# Mutating a minibinder against a Geoglobus metal-binding protein

Target, a metal-binding protein from Geoglobus: MDLVELIAEMAERKGIRVDSISVIEKIKTDSRTRWKCKFGCMYYGKRYSCPPEVPENFTEFIGSYRKAVVITYSFRDYMEDKKRMQELLPELESRLLEKYPLAFALFPGGCDLCDECSYEKTGECVKKERVRPSVSSMGIIVSQFGIRIGDSRSVAVILLD

Starting minibinder: QRLLGILEVTVTDDQVTFPFASSAVTIDDDDDPAELAAFLAILAELRRLFQAVLDSPTPANRDRLRRFAERNNGTFRRRAQRQ

Co-folded model of the target and the binder:
Amino acid sequence: MDLVELIAEMAERKGIRVDSISVIEKIKTDSRTRWKCKFGCMYYGKRYSCPPEVPENFTEFIGSYRKAVVITYSFRDYMEDKKRMQELLPELESRLLEKYPLAFALFPGGCDLCDECSYEKTGECVKKERVRPSVSSMGIIVSQFGIRIGDSRSVAVILLD
Amino acid sequence: QRLLGILEVTVTDDQVTFPFASSAVTIDDDDDPAELAAFLAILAELRRLFQAVLDSPTPANRDRLRRFAERNNGTFRRRAQRQ
């Protein structure tokens, strides 16, 4: 039970309104998300968390995990709550490494950890150890988790083992 | 404790889901001590059954958790709605 309680408690301390926590054996991937990244996202080529910097072998990478946690959360201010979640995920991943040595978080959307992104300005991210690929950059379509447009909810993922 | 805010536990062939109430619920509410102790025992068993699924996600372990959830989801919803 430590997994769900840990996530819920750490999220609450960060002011994140957890909607649900799921442990899932299979996450479906679809390479077509990368076309939406390239032709539909303002962060393409501008964030360390996003294509083309994120490797293309995401189907193989995601498929190598047998179990993942999916966290859905409600936001009142999209950008503020996104930043809070992105600050939480590296801490939560670190806490999970004791039991799951290959635990690996995925961000809700492209990285917004910094007020001005050094990767965009200089080509070099100053927070590489804390940045994680976005959920969509890994071929994951969030509607598989029951999120609908207009629900004021977002998704983060932690791959476990 | 955040687990007191669980609306229910749902179990399928390949996932376990814990939806949460929109408002926080704490153990230190004005609960009758016997009712609180009974609920904490339910949470302890939930922890055990869920951990078994995490460690070994067999159909048998999933079914034990699913049946436990079916028996206790009414209790989870009632506790989560006490504000």

All structures and binding effects here come from computation, not measurement.

## Step 1: D14T, F50H

Mutating the binder with D14T and F50H likely disfavors complex formation. Loop residue 14 keeps its backbone hydrogen bond to target E25. In the first helix, F50 rests against target M1, V4 and V23, whereas the more polar histidine only grazes the valines. That loss may matter, but neither mutation is isolated. The starting sequence remains the working design.

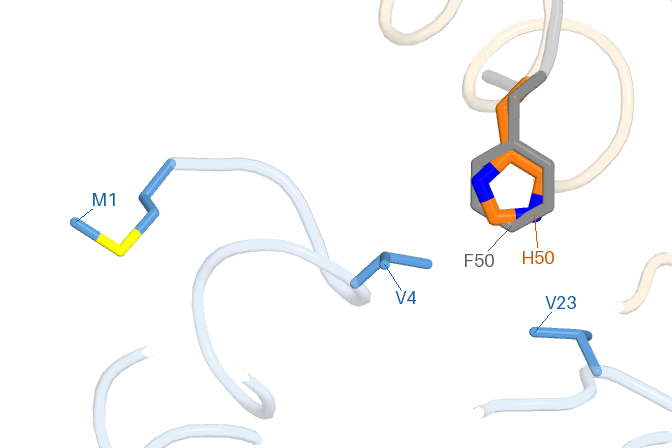
F50H beside target M1, V4 and V23, with the old side chain gray, the new one orange and target residues blue. In every panel, a dashed line is a polar contact in that particular model; the discussion ignores those that don't recur across predictions.

## Step 2: L3A, D14G

Predicted affinity for the L3A/D14G variant goes down sharply, and it cannot be placed reliably on the target. Binder L3 has no steady contact to lose. Flexible glycine might loosen the loop that bonds to target E25, though the cause is uncertain. Both are discarded.

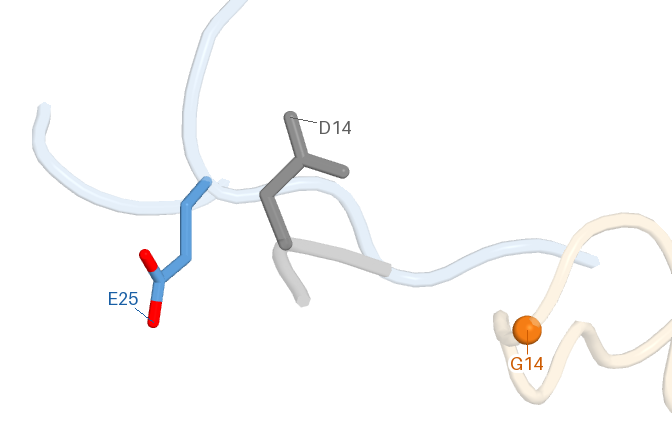
D14G near target E25, overlaid on the earlier design's pose.

## Step 3: P19H, S22P, F50H

Predicted binding after P19H, S22P and F50H: improved, tentatively. On the binder's second strand, H19 brushes target D19 and S20, as proline does. Loop residue 22 gains a light touch on target R17, and proline may stiffen that loop. F50H again gives up packing, so that loss is evidently tolerable here. The contacts do not clearly explain the gain. All three enter the working design.

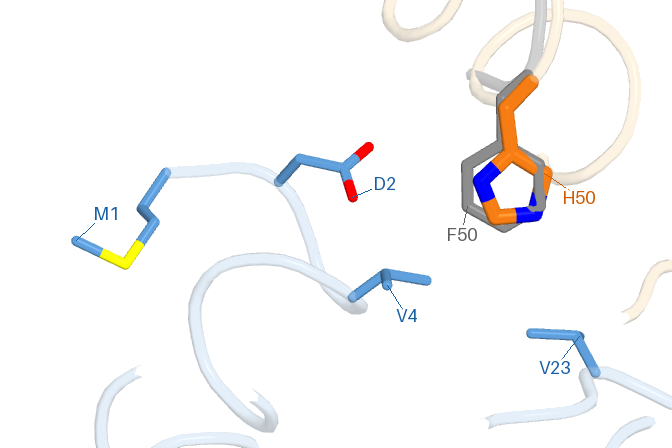
F50H with target M1, D2, V4 and V23.

## Step 4: V16E, P22Y, A24K

With V16E, P22Y and A24K, modelled binding deteriorates greatly, and the binder's placement becomes uncertain. V16 pairs its backbone with target V23, and glutamate is less suited to a strand than valine. The loop mutations put long side chains where P22 and A24 skim target R17 and E12. Any could be responsible, and none is kept.

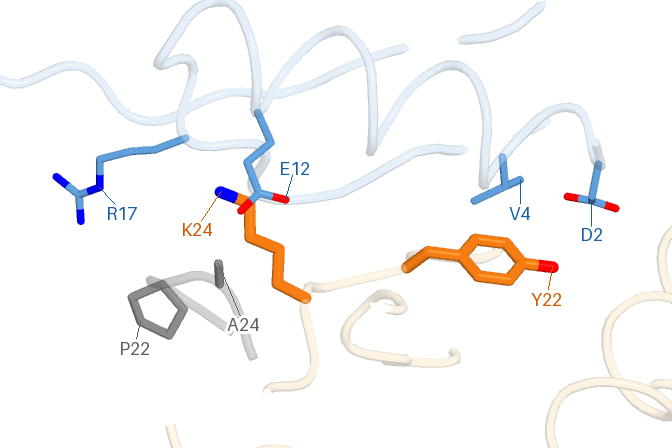
P22Y and A24K overlaid on the earlier pose, with target D2, V4, E12 and R17.

## Step 5: D14N, F20N, R62A

The binder with D14N, F20N and R62A is a much weaker predicted hit, with no dependable binding geometry. In the working design, strand residue F20 covers target A8, V18 and I21, a nonpolar patch that asparagine should suit poorly. Alanine also cannot reproduce the salt bridge from R62, in the second helix, to target E25, the residue D14 bonds with. The variant is dropped.

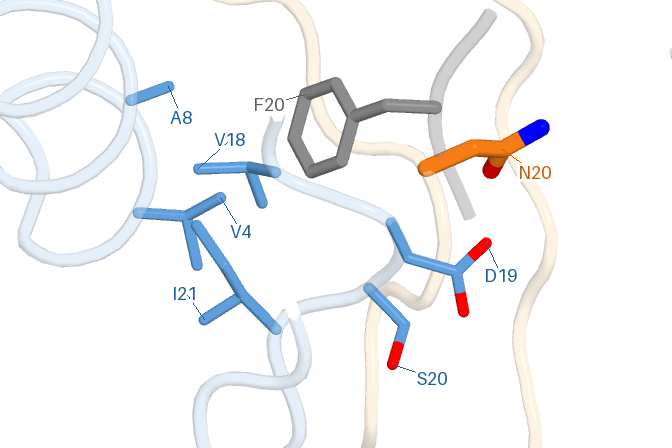
F20N overlaid on the earlier pose, with target V4, A8 and V18 through I21.

## Step 6: F18P, F20A

F18P with F20A likely disfavors complex formation strongly, leaving no trustworthy model of the complex. F18 leans on target V4 and pairs its backbone with target I21. Proline lacks an amide hydrogen and tends to break strands, while alanine removes most of F20's nonpolar surface. Both are plausible causes, and neither is retained.

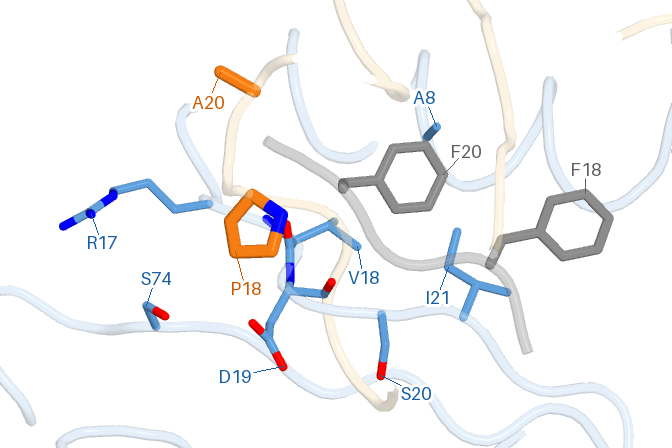
F18P and F20A overlaid on the earlier pose, with target A8, R17 through I21, and S74.

## Step 7: L3F, F18T, F20Y

Predicted affinity for the L3F/F18T/F20Y variant falls steeply. Y20 preserves phenylalanine's contacts, and T18 keeps its backbone bond but no longer reaches target V4. Binder residue 3 leaves target E5, and P57 leaves target E25. New packing by binder L4 and H50 apparently fails to compensate, suggesting that strand pairing alone is insufficient. The working design stands.

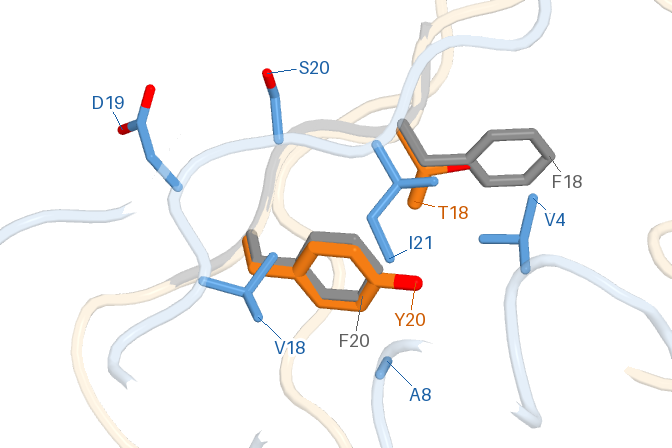
F18T and F20Y with target V4, A8 and V18 through I21.

## Step 8: F20L, R62Y

Modelled binding after F20L and R62Y: improved, tentatively. Leucine gives up target A8 but keeps target V18, I21 and the backbone bond to D19. Tyrosine still lies against target E25, trading the salt bridge for a hydrogen bond. Binder D14 and P22 now rest against target E25 and R17, respectively. The strand may be better seated at both ends, though the credit cannot be divided. Both mutations join the working design.

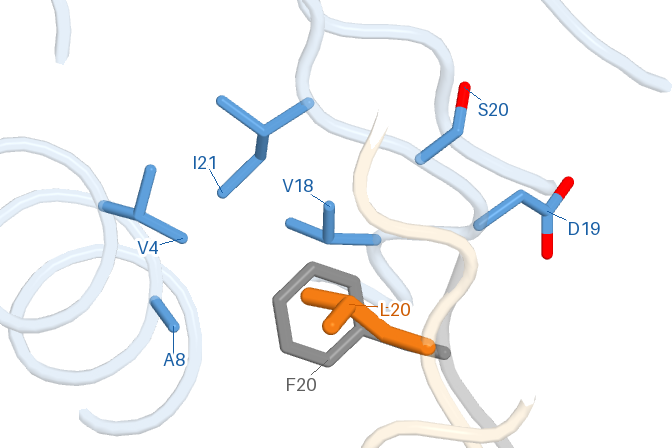
F20L with target V4, A8 and V18 through I21.

## Step 9: L4P, D14T, A24P

With L4P, D14T and A24P, predicted binding holds steady. In the binder's loops, P4 adds target A8 to its contact with E5, P24 meets target E12, and T14 preserves the contacts with target E25. Binder Q51 also gains a hydrogen bond to target K99. These additions bring no clear benefit and are not adopted.

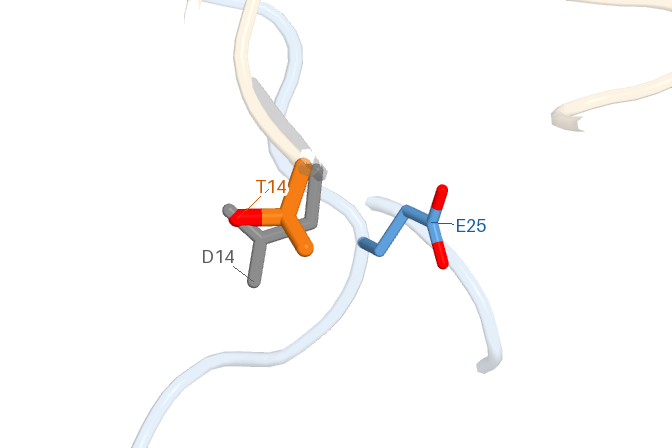
D14T beside target E25.

## Step 10: D14T, F76L

The binder with D14T and F76L is a comparable predicted hit. T14 holds target E25 as aspartate does, and position 76, in the second helix, has no steady target contact either way. Binder I6, L43 and H50 pick up target M1 to little effect. The working design is unchanged.

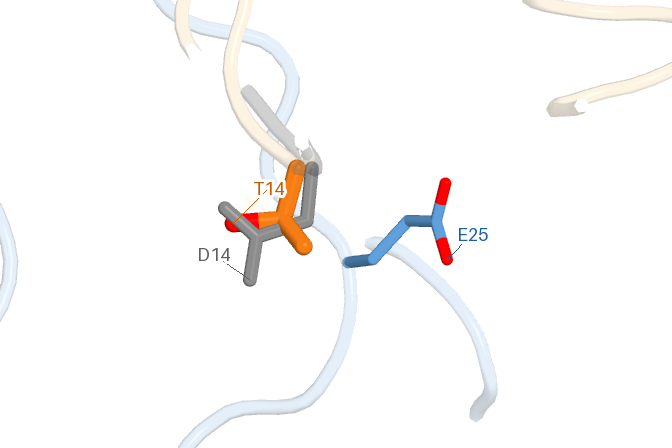
D14T and target E25.

## Step 11: T10I, Q83N

T10I and Q83N likely leave complex formation unaffected. Neither position, in the binder's first strand and at its C-terminus, steadily contacts the target before or after, which probably explains the result. Neither is carried forward.

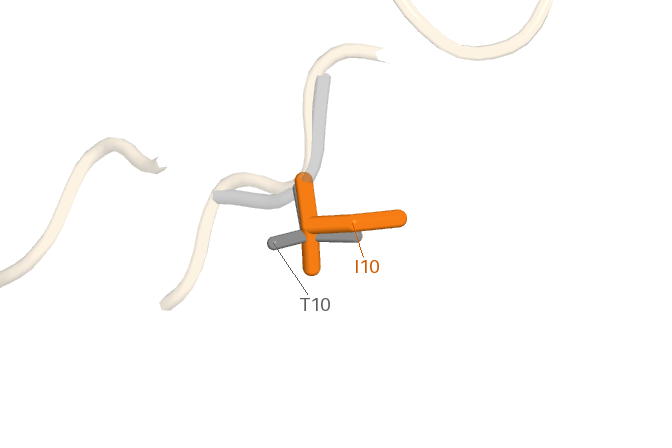
T10I, with no target residue near enough to draw.

## Step 12: L4M, D14E, L54D

Predicted affinity for the L4M/D14E/L54D variant stays about the same. In the first helix, L54 nestles against target V23 and hydrogen-bonds through backbone to target K67. Aspartate replaces these contacts with salt bridges to target K67 and K99, perhaps an even trade. M4 extends to target V4 and A8, while E14 keeps only its backbone bond to target E25. The variant is set aside.

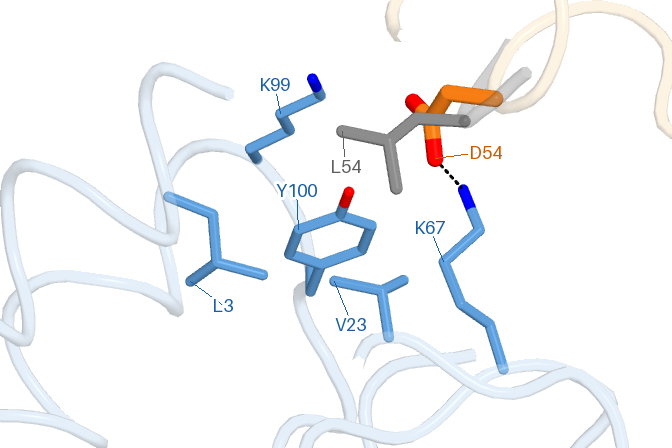
L54D with target L3, V23, K67, K99 and Y100.

## Step 13: V16F, R47K, Q51Y

Predicted binding after V16F, R47K and Q51Y: greatly reduced, tentatively, with no reliable placement. Phenylalanine may crowd the strand where V16 pairs with target V23. In the first helix, lysine keeps R47's charge but may not copy its salt bridge to target E5, and tyrosine adds bulk where Q51 grazes target K99. The cause is unresolved, and all three are dropped.

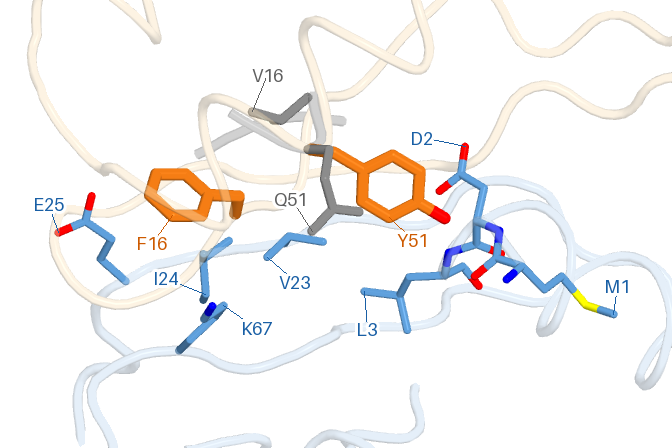
V16F and Q51Y overlaid on the earlier pose, with target M1 through L3, V23 through E25, and K67.

## Step 14: L54K, Y62P

With L54K and Y62P, modelled binding deteriorates. K54 brings positive charge close to target K99, where aspartate finds an attraction in step 12. P62 loses its hold on target E25 and may distort the helix. Binder P57 also leaves target E25, and L20 leaves target V18. Both repulsion and lost contacts could contribute, and the working design stays.

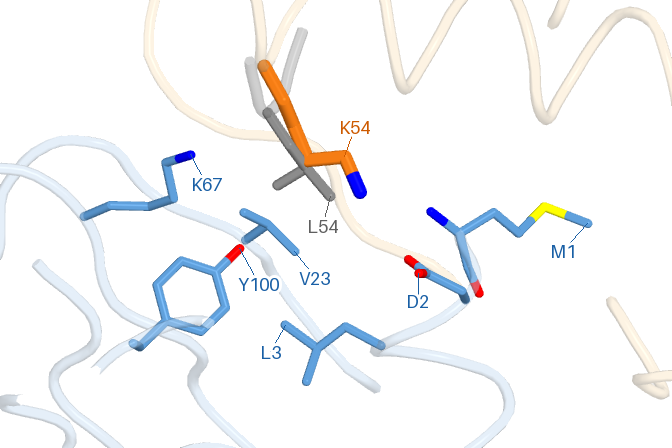
L54K with target M1 through L3, V23, K67 and Y100.

## Step 15: D14T, A24P

The binder with D14T and A24P is a similar predicted hit to the working design. This repeats step 9 without L4P. T14 retains target E25, and P24 again meets target E12 without evident reward. Neither is kept.

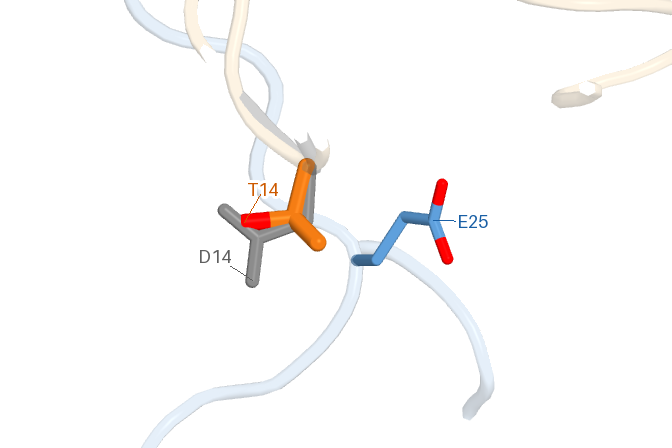
D14T next to target E25.

## Step 16: F18M, L20Y

F18M with L20Y likely disfavors complex formation. M18 keeps the contacts with target V4 and I21, and Y20 adds packing against target A8 and D19, although binder P22 slips off target R17. The contacts explain little, but methionine's flexibility or tyrosine's bulk might fit less well. Both are discarded.

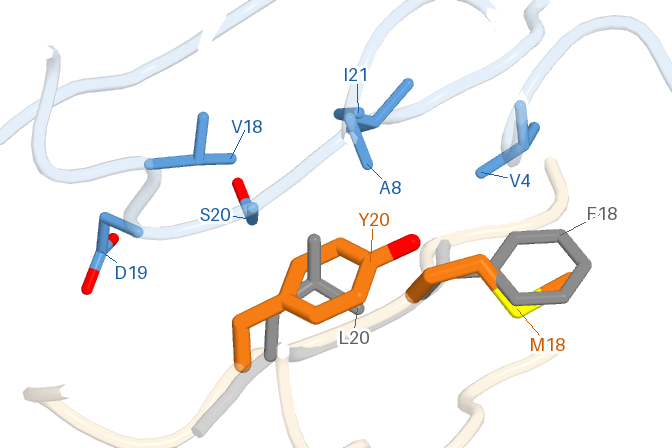
F18M and L20Y with target V4, A8 and V18 through I21.

## Step 17: L4P, D14T

Predicted affinity for the L4P/D14T variant is essentially unchanged. P4 again reaches target A8, and binder L54 settles against target K67. T14 stops packing against target E25 but keeps the backbone bond, which may matter more. The variant is not adopted.

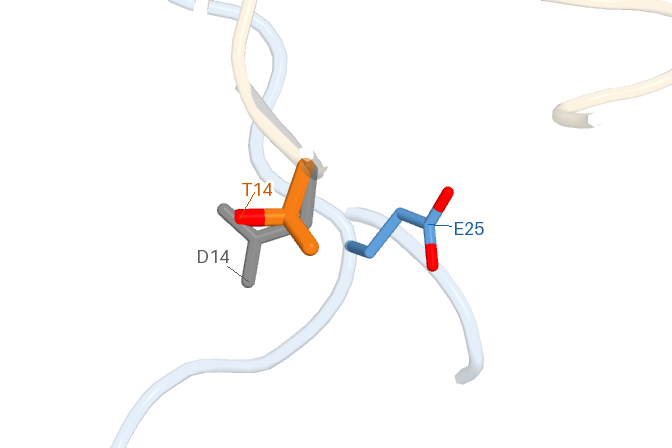
D14T alongside target E25.

## Step 18: D14T, F68H

Modelled binding after D14T and F68H: unchanged, tentatively. Position 68, in the second helix, makes no steady target contact with either side chain. T14 keeps only its backbone bond to target E25, again suggesting that aspartate is dispensable there. The working design stands.

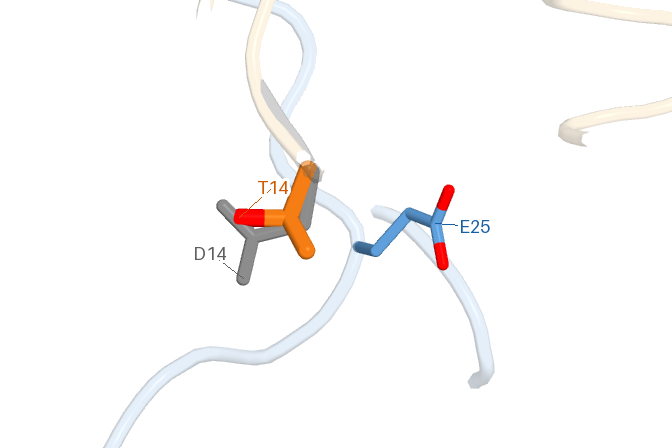
D14T with target E25.

## What this target wants from a binder

The best design comes from step 8. It carries P19H, F20L, S22P, F50H and R62Y, and is predicted to bind better than the start, with a confidently modelled interface.

Final sequence: QRLLGILEVTVTDDQVTFHLAPSAVTIDDDDDPAELAAFLAILAELRRLHQAVLDSPTPANYDRLRRFAERNNGTFRRRAQRQ

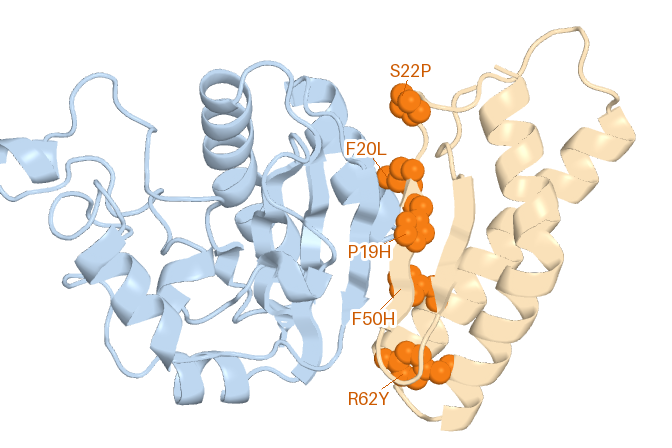
The final complex, with the target pale blue, the binder pale orange and side chains that differ from the start as orange spheres.

The predictions favor a binder that pairs with the target's strand, with binder residues 14, 16, 18 and 20 bonding backbone to backbone with target E25, V23, I21 and D19. They favor nonpolar side chains along it: valine at 16, phenylalanine at 18 against target V4, and leucine at 20 against target V18 and I21. Binder Q15 and T17 add contacts with target I24 and S22, and P22 meets target R17. Position 14 accepts aspartate, threonine or glutamate.

Around this strand, the favored design places Y62 and P57 on target E25, with R47 and R2 forming salt bridges to target E5 and E12. Position 54 accommodates leucine against target V23 or aspartate near the target's lysines. Extra contacts from binder positions 4 and 24 bring no clear predicted gain.

The predictions discourage charge or bulk at 16, replacing F18, alanine, asparagine or tyrosine at 20, lysine at 54, and side chains at 62 that cannot engage target E25. Each warning comes from combined mutations, so the individual attributions remain inferences.